Engineer: The target is a hydrogenase maturation protease from Bacilli.
Target sequence: MKCQITETGYLQIPSEIAQRYFATGAVIAILDEHDLLIMPVNYVGAGGLILKYRNAKGDRSVLVSELLPDDVDYGPRTVEWDENALALRIPLYVK
Starting nanobody, our first reference: EVQLVESGGGLVQAGGSLRLSCVASGIDIRRNLLAWYRQPPGNERDWVATIFRVYRQYADSVKGRFTVSRDNAKNTLYLQMNSLEPEDTATYYCWDRRNDIWGQGTLVTVSS

Here is the predicted structure of the unmutated complex.
Amino acid sequence: MKCQITETGYLQIPSEIAQRYFATGAVIAILDEHDLLIMPVNYVGAGGLILKYRNAKGDRSVLVSELLPDDVDYGPRTVEWDENALALRIPLYVK
Amino acid sequence: EVQLVESGGGLVQAGGSLRLSCVASGIDIRRNLLAWYRQPPGNERDWVATIFRVYRQYADSVKGRFTVSRDNAKNTLYLQMNSLEPEDTATYYCWDRRNDIWGQGTLVTVSS
Repeated sequence: MKCQITETGYLQIPSEIAQRYFATGAVIAILDEHDLLIMPVNYVGAGGLILKYRNAKGDRSVLVSELLPDDVDYGPRTVEWDENALALRIPLYVK
Repeated sequence: EVQLVESGGGLVQAGGSLRLSCVASGIDIRRNLLAWYRQPPGNERDWVATIFRVYRQYADSVKGRFTVSRDNAKNTLYLQMNSLEPEDTATYYCWDRRNDIWGQGTLVTVSS
């Protein structure tokens, strides 16, 4: 599975991932060591962020710039669903 | 069976402090995302603080005044509340994200 980190600090989530894991659109975004975790949460009172739609296809995005270390490059990320965290895990430092 | 039980609420004067406890059974709090929420009288439930591993985050209204922590040996989540204000008056709930369960709540009343 692949996501994008934009130059402007957005995480872009393709519609296939968004429909599978983020139906409500409400998330908590957490920096876990060198990984960004995007955790879907139930509606109301989660204290999280709302995924925005990018297009009619259902691609989503969320501003995560405040969570990103200064030395993180933009570009594609190979992501996975982390069953222990119940979250999408986005490695920030790639080789 | 997974169960969360809050305690430590009560009546306190403005400027005072309280420590709330949430005792968890049937779950290992070290691995779960846990949170405190509060419901002011006649209002919706608002997020207060989250703890996950070493990650801690707070609502802007409580930053610098409230501290979330846990004691792994006691399987207990804490909320230390300092510099309390009348607007902090609410029923406080702990929440376990993995199982989507809530405690019964503990009432905090802050008098002016």
The structures and binding outcomes discussed here are all computed estimates from modelled interfaces; none has been measured.
The first candidate pairs Leu33 to Tyr with Arg97 to Asp, numbering straight along the chain. In the reference, the binder's Leu33, in CDR1, sits against the target's Ile28 and Met39. Arg97, in CDR3, lies along Met39 and Leu86 and hydrogen-bonds to the backbone of Pro40, Ala85 and Leu86. Is this pair a gain-of-affinity change?

Analyst: No, it is predicted to reduce affinity, and by a large margin, so the reference stays. The model gives no trustworthy placement for either new side chain. One likely factor is that Asp is much shorter than Arg and carries the opposite charge, but the pair doesn't show which substitution does the harm.

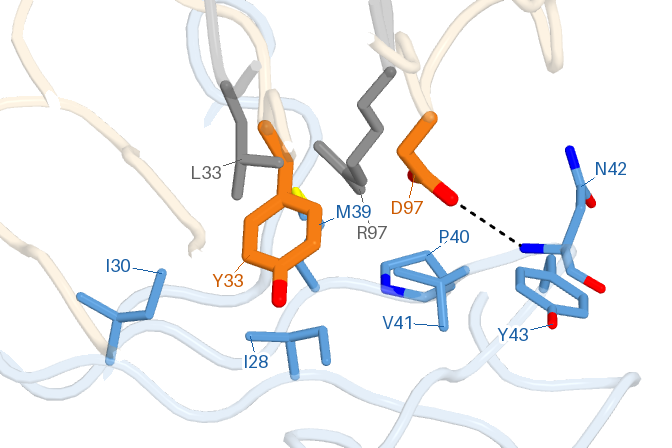
Leu33 to Tyr and Arg97 to Asp, with the old side chains in gray, the new ones in orange and the target's Ile28, Ile30, Met39, Pro40, Val41, Asn42 and Tyr43 in blue. Dashes in these pictures mark polar contacts in a single prediction; the text counts only contacts that most of the models share.

Engineer: Next is Arg98 to Pro, also in CDR3. The binder's Arg98 hydrogen-bonds to the backbone of the target's Asn84 and rests on Leu86. Worth it?

Analyst: Probably not; binding is predicted to fall steeply, and the reference is unchanged. Pro98 has no reliable modelled position. Proline's small ring has no polar group to replace Arg's hydrogen bond, and it also stiffens the loop, so either effect could contribute.

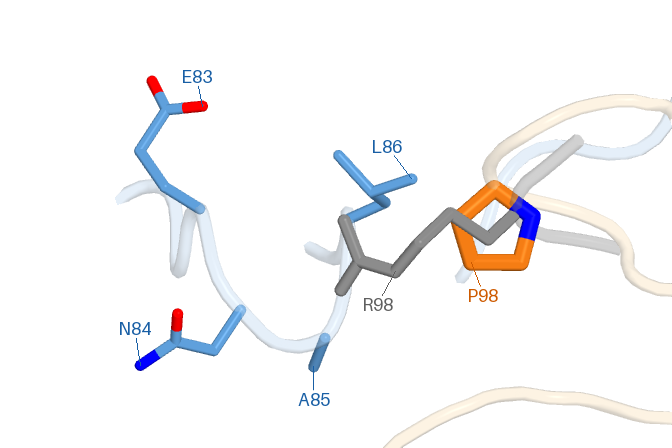
Arg98 to Pro beside the target's Glu83, Asn84, Ala85 and Leu86.

Engineer: Then Arg97 to Gly, on its own. Arg97 still has its contacts with Met39 and Leu86 and its hydrogen bonds to the backbone of Pro40, Ala85 and Leu86. Would this candidate be preferred over the reference?

Analyst: No, the reference is predicted to bind much better. Glycine has no side chain, so it can't supply either the packing or the side-chain hydrogen bonds. That is the probable reason, though the modelled interface is too uncertain to list new contacts.

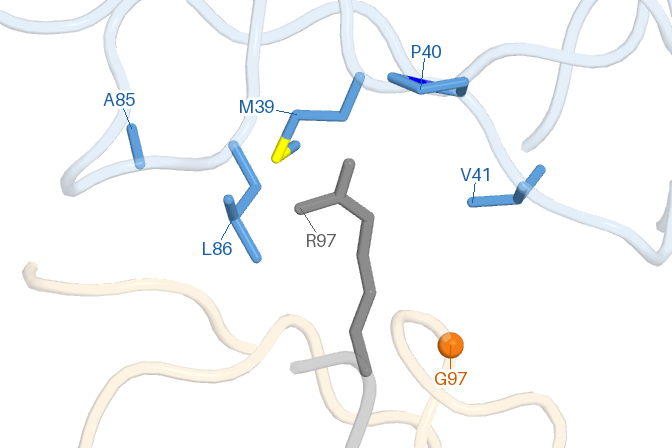
Arg97 to Gly beside the target's Met39, Pro40, Val41, Ala85 and Leu86.

Engineer: The next candidate joins Phe52 to Val with Arg97 to Thr. Phe52, in CDR2, covers the target's Ile30, Leu37 and Met39, and Arg97 has the contacts we just described. Does the pair confer improved recognition?

Analyst: No, recognition is predicted to worsen greatly, and the reference holds. Neither new residue is placed with confidence. Both replacements are smaller than what they replace, which probably leaves the target's surface less well covered. The two effects can't be separated here.

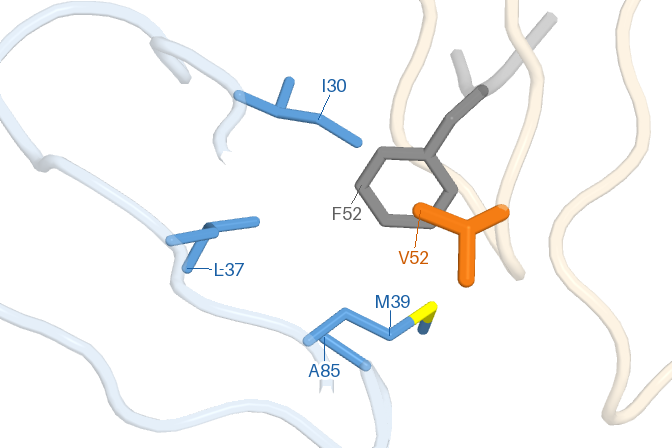
Phe52 to Val, one of this candidate's two substitutions, beside the target's Ile30, Leu37, Met39 and Ala85.

Engineer: Now Leu33 to Phe together with Tyr55 to Arg. Leu33 touches Ile28 and Met39, while the binder's Tyr55, in CDR2, sits on Ile30. Is this a favourable change?

Analyst: Unfavourable, by prediction: binding is worse, though the drop is smaller than those before it. The model is unsure where either side chain goes. A charged Arg facing the greasy Ile30 is a plausible problem, but Phe33 could share the blame.

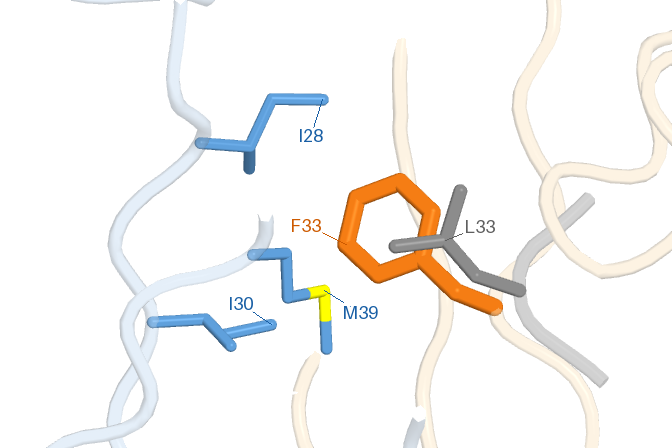
Leu33 to Phe, one of this candidate's two substitutions, beside the target's Ile28, Ile30 and Met39.

Engineer: True or false: Trp95 to Ile would cost the binder some of its binding? Trp95 opens CDR3 and only grazes the target's Val41.

Analyst: True, and the predicted loss is large. The contacts don't explain it, since Trp95 has so little to lose at the surface. It may help hold the binder's own loop in shape, but that is a guess. Ile95 has no dependable pose, and the reference remains.

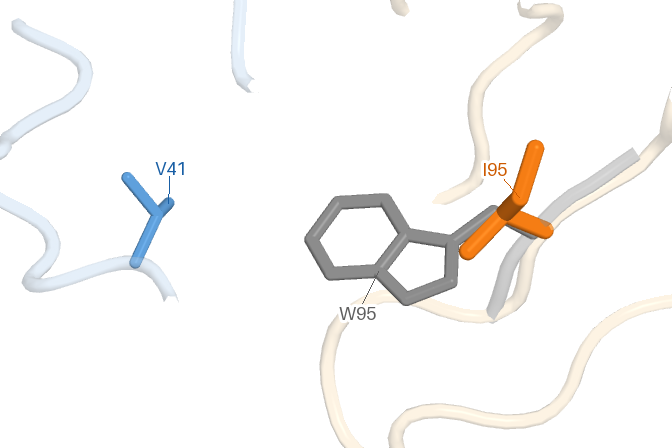
Trp95 to Ile, laid onto the earlier design's pose, with the target's Val41.

Engineer: Take Tyr55 to Phe, which removes only a hydroxyl. Tyr55 rests on the target's Ile30. Is it a gain-of-affinity substitution?

Analyst: Yes, affinity is predicted to improve, and this candidate becomes the reference. Phe55 keeps Ile30 and adds Leu31 and Leu67. Nearby, the binder's Phe52 and Arg53 both now touch Asp32. The likely reason is that a purely hydrophobic ring suits this greasy patch better than one bearing a hydroxyl.

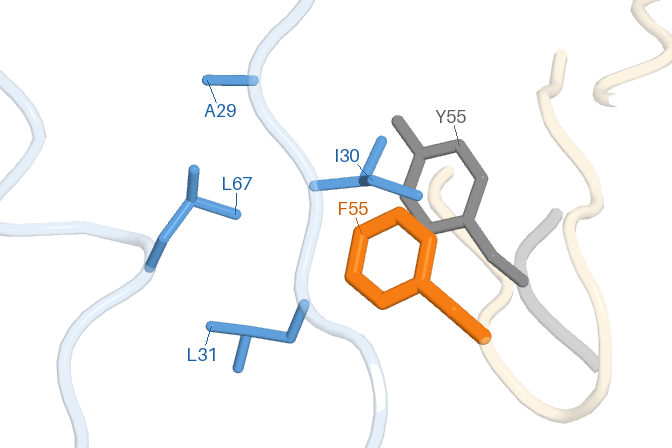
Tyr55 to Phe beside the target's Ala29, Ile30, Leu31 and Leu67.

Engineer: With Phe55 in place, what about Arg97 to Asn? Arg97 now touches Met39, Val41 and Leu86, and still hydrogen-bonds to the backbone of Pro40, Ala85 and Leu86. Worth it?

Analyst: Probably not; a large fall in binding is predicted, and the reference stays. Asn is polar and can form hydrogen bonds, but it is much shorter than Arg, so it probably can't cover the same surface. Its position in the model is not reliable.

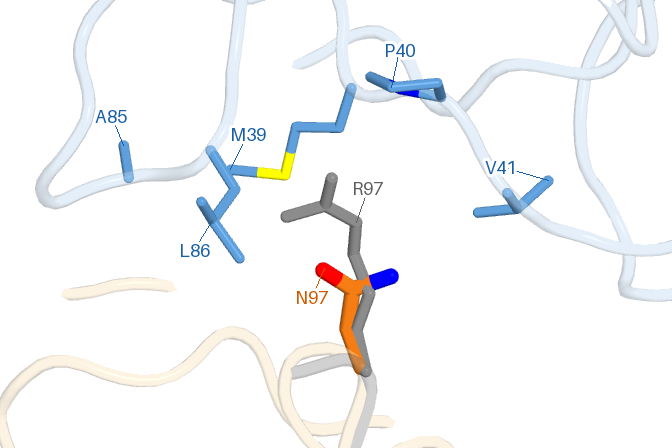
Arg97 to Asn, laid onto the earlier design's pose, with the target's Met39, Pro40, Val41, Ala85 and Leu86.

Engineer: Back to CDR2, with Phe55 to Ile. Phe55 covers Ile30, Leu31 and Leu67. Ile is hydrophobic too, so would it be preferred over the reference?

Analyst: No, the reference is predicted to bind better. Ile55 keeps Ile30 and picks up Asp32, but loses Leu31 and Leu67. Around it, Phe52 and Arg53 let go of Asp32, while Phe52 gains Ala85. It seems that being hydrophobic isn't enough here, and that the broader aromatic ring covers the patch better.

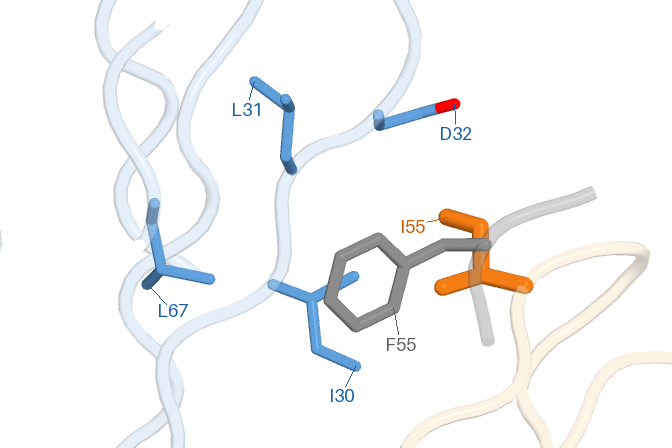
Phe55 to Ile beside the target's Ile30, Leu31, Asp32 and Leu67.

Engineer: Asp100 to Ile, then, near the end of CDR3. The binder's Asp100 hydrogen-bonds to the target's Asn42. Does Ile improve recognition?

Analyst: No, recognition is predicted to worsen, and the reference is kept. Ile100 merely brushes Asn42, and a hydrocarbon side chain can't make the hydrogen bond, which probably accounts for part of the loss. Other contacts shift too: Phe52 loses Asp32, Phe55 loses Leu31 and Trp95 loses Ile28, while the binder's Tyr37 gains Tyr43.

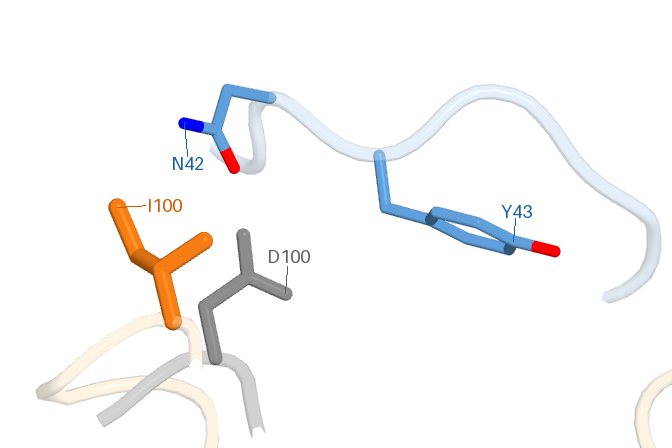
Asp100 to Ile beside the target's Asn42 and Tyr43.

Engineer: Another pair: Arg97 to Trp and Asp100 to His. Arg97 spans Met39, Val41 and Leu86 with its backbone-directed hydrogen bonds, and Asp100 bonds to Asn42. Favourable or not?

Analyst: Unfavourable, with a large predicted loss. Neither residue settles into a credible pose. Trp is big enough to cover the surface but has less hydrogen-bonding capacity than Arg, which may matter. Since Asp100 changes as well, this candidate can't settle whether Trp97 alone would fail.

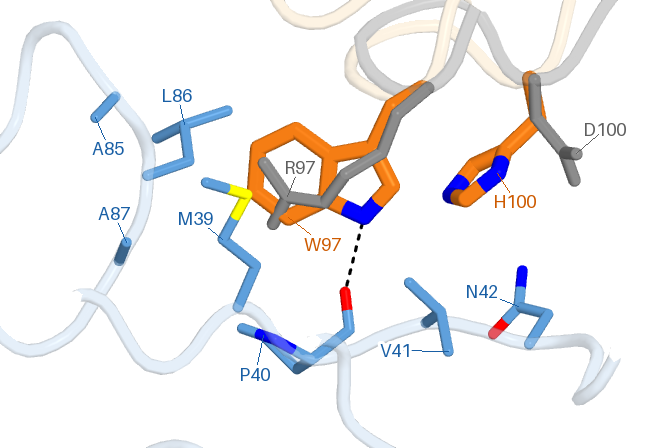
Arg97 to Trp and Asp100 to His beside the target's Met39, Pro40, Val41, Asn42, Ala85, Leu86 and Ala87.

Engineer: True or false: Phe55 to Arg with Arg97 to Leu would cost the binder some of its binding? Phe55 lies on Ile30, Leu31 and Leu67, and Arg97 holds its usual contacts with Met39, Val41, Leu86 and the nearby backbone.

Analyst: True; much of the binding is predicted to be lost, and the reference stands. Leu97 can't hydrogen-bond through its side chain, and Arg55 puts a charge against a hydrophobic patch. Either could be responsible, and the uncertain model doesn't separate them.

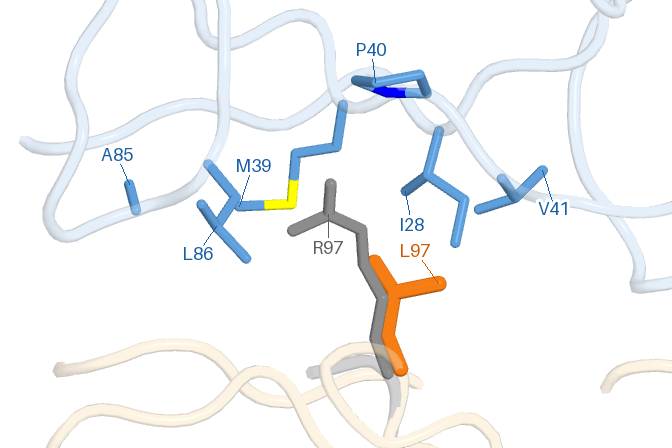
Arg97 to Leu, one of this candidate's two substitutions, laid onto the earlier design's pose, with the target's Ile28, Met39, Pro40, Val41, Ala85 and Leu86.

Engineer: Arg98 again, this time to Tyr. Arg98 hydrogen-bonds to the backbone of Asn84 and touches Leu86. Tyr is large and has a polar end, so is it a gain-of-affinity substitution?

Analyst: No, it is predicted to reduce affinity sharply. Tyr98 has no confident placement. Tyr lacks Arg's positive charge and its longer, more flexible reach, so it probably can't stand in for it at this spot. The reference doesn't change.

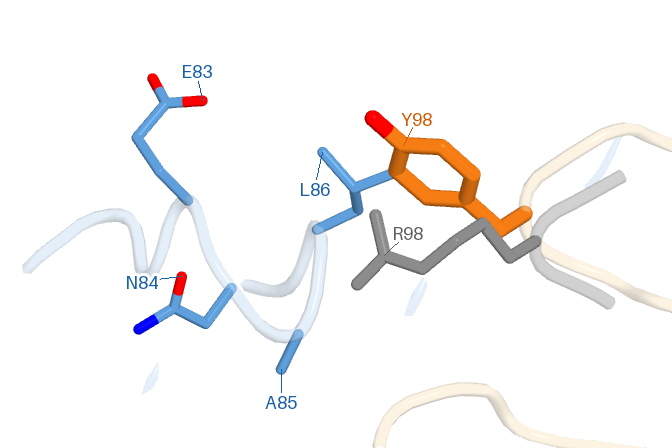
Arg98 to Tyr beside the target's Glu83, Asn84, Ala85 and Leu86.

Engineer: Arg97 to Glu keeps a fairly long, charged side chain but flips the sign. Arg97 still touches Met39, Val41 and Leu86 and bonds to the backbone of Pro40, Ala85 and Leu86. Worth it?

Analyst: Probably not; binding is predicted to drop a long way, so the reference remains. Glu is shorter than Arg as well as negative, and either difference could explain the loss. The model offers no firm new contacts to decide between them.

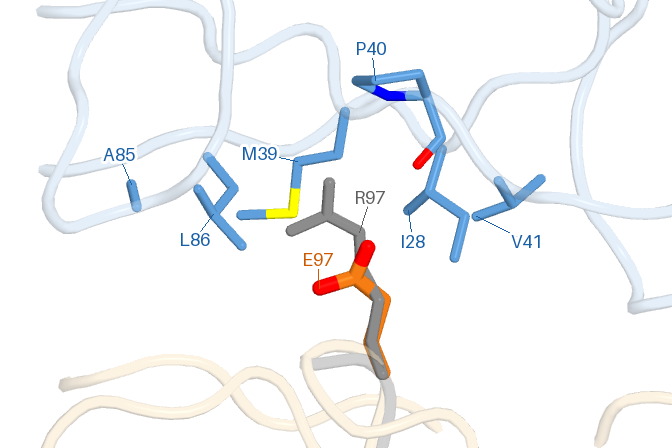
Arg97 to Glu, laid onto the earlier design's pose, with the target's Ile28, Met39, Pro40, Val41, Ala85 and Leu86.

Engineer: And Arg97 to Tyr, starting from those same Arg97 contacts? Would that candidate be preferred over the reference?

Analyst: Yes, it is predicted to bind better, and it becomes the new reference. Tyr97 still covers Met39, Val41 and Leu86, and its side chain hydrogen-bonds to the backbone of Pro40 and Leu86, giving up only the bond at Ala85. Elsewhere, Arg53 gains a salt bridge with Glu33, while Leu33 loses Ile28. Tyr probably works because it combines a broad ring with a polar hydroxyl.

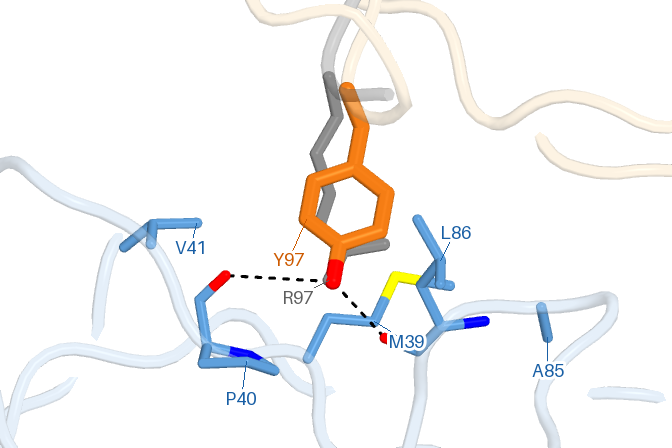
Arg97 to Tyr beside the target's Met39, Pro40, Val41, Ala85 and Leu86.

Engineer: From that reference, Leu34 to Val and Phe52 to Tyr. Leu34, in CDR1, has no steady contact with the target, and Phe52 touches Ile30, Asp32 and Leu37. Does the pair improve recognition?

Analyst: Yes, recognition is predicted to improve, and both substitutions are carried forward. Tyr52 keeps all three contacts and adds Met39, while Val34 still doesn't touch the target. The added contact makes Tyr52 a plausible contributor, its ring covering the hydrophobic residues and its hydroxyl tolerating the polar edge near Asp32. Even so, the two were never tested apart, so the credit is shared.

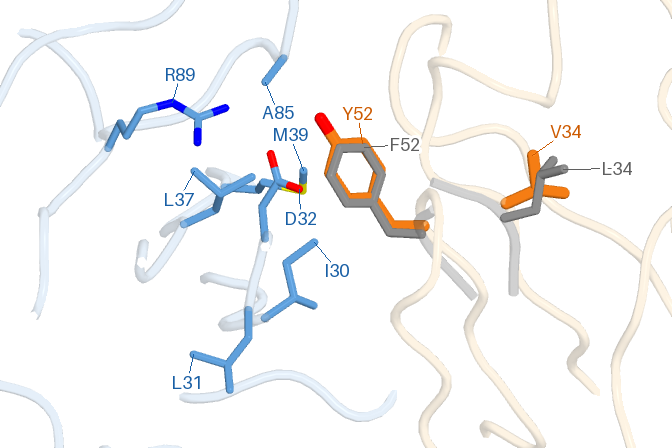
Phe52 to Tyr and Leu34 to Val beside the target's Ile30, Leu31, Asp32, Leu37, Met39, Ala85 and Arg89.

Engineer: Next, Leu33 to Phe with Tyr97 to Asn. Leu33 now sits on Ile30 and Met39. Tyr97 covers Met39, Pro40, Val41 and Leu86 and hydrogen-bonds to the backbone of Leu86. Favourable?

Analyst: Unfavourable, with a large predicted loss, and the reference stays. Neither new side chain is confidently placed. Asn97 gives up the aromatic ring, a likely cause given that Asn also did badly here in place of Arg. Any effect of Phe33 remains unresolved.

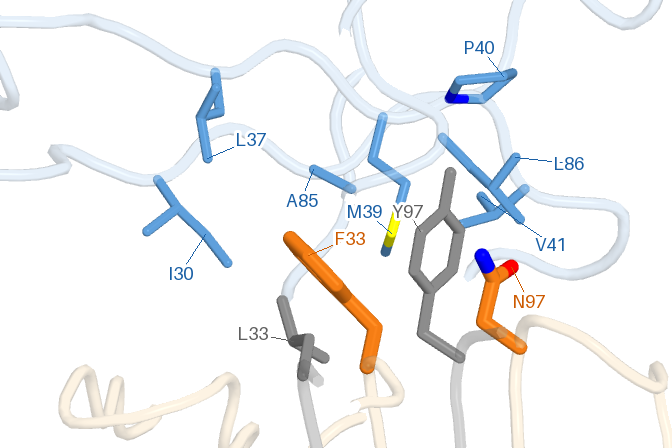
Tyr97 to Asn and Leu33 to Phe beside the target's Ile30, Leu37, Met39, Pro40, Val41, Ala85 and Leu86.

Engineer: True or false: Arg53 to Tyr would cost the binder some of its binding? Arg53, in CDR2, lies against Asp32 and forms salt bridges with Asp32 and Glu33.

Analyst: True, a loss is predicted, and the reference is retained. Tyr53 makes no lasting contact with the target, and the hydrogen bond between Asp100 and Asn42 disappears as well. The simplest reading is that a neutral Tyr can't replace a positive charge facing two acidic residues.

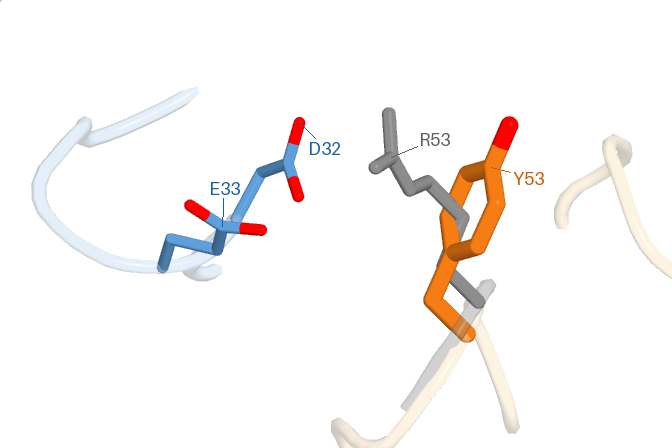
Arg53 to Tyr beside the target's Asp32 and Glu33.

Engineer: Which design stands as the overall best, then?

Analyst: The one carrying Leu34 to Val, Phe52 to Tyr, Tyr55 to Phe and Arg97 to Tyr. It is predicted to bind far better than the starting nanobody, though confidence in its modelled interface is only moderate.
Best design: EVQLVESGGGLVQAGGSLRLSCVASGIDIRRNLVAWYRQPPGNERDWVATIYRVFRQYADSVKGRFTVSRDNAKNTLYLQMNSLEPEDTATYYCWDYRNDIWGQGTLVTVSS

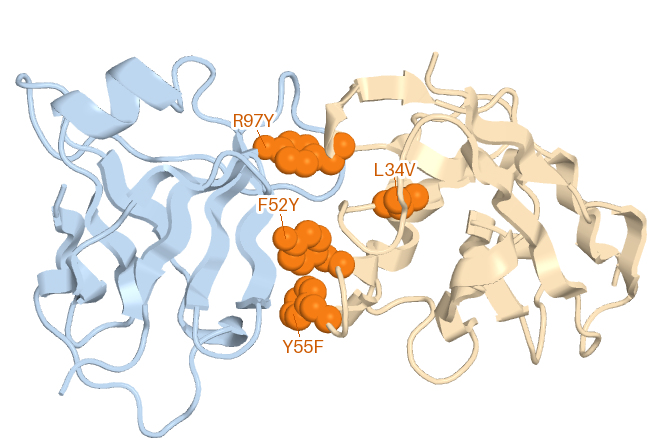
The whole final complex, with the target in pale blue, the binder in pale orange and the side chains that differ from the start as orange spheres.

Engineer: So what does this target want from a binder?

Analyst: The predictions favour a hydrophobic centre with polar and charged contacts around it. At position 97, facing Met39, Pro40, Val41 and Leu86, they favour Tyr, with Arg second. Gly, Asn and Glu each fail there alone. Asp, Thr, Leu and Trp fail only alongside other substitutions, so the case against them is weaker.

In CDR2, position 55 favours a flat, greasy Phe against Ile30, Leu31 and Leu67. Tyr and Ile are both predicted to be weaker, and Arg appears only in losing pairs. Position 52 wants a large aromatic over Ile30, Leu37 and Met39. Tyr looks good there, though it arrived together with Val34. Position 53 favours a positive charge, because the target's Asp32 and Glu33 are acidic.

In CDR3, the predictions favour keeping Arg98 for the backbone of Asn84, since both Pro and Tyr fare much worse. They also favour Asp100, which can hydrogen-bond to Asn42 where Ile can't. Trp95 is best left alone, even though its contacts don't explain why. Leu33 touches Ile30 and Met39, but it was never changed on its own, so its replacements remain an open question.

What to avoid, then, is a short or acidic side chain at 97, a charge on the patch under 55, and the loss of the positive charge at 53 or 98.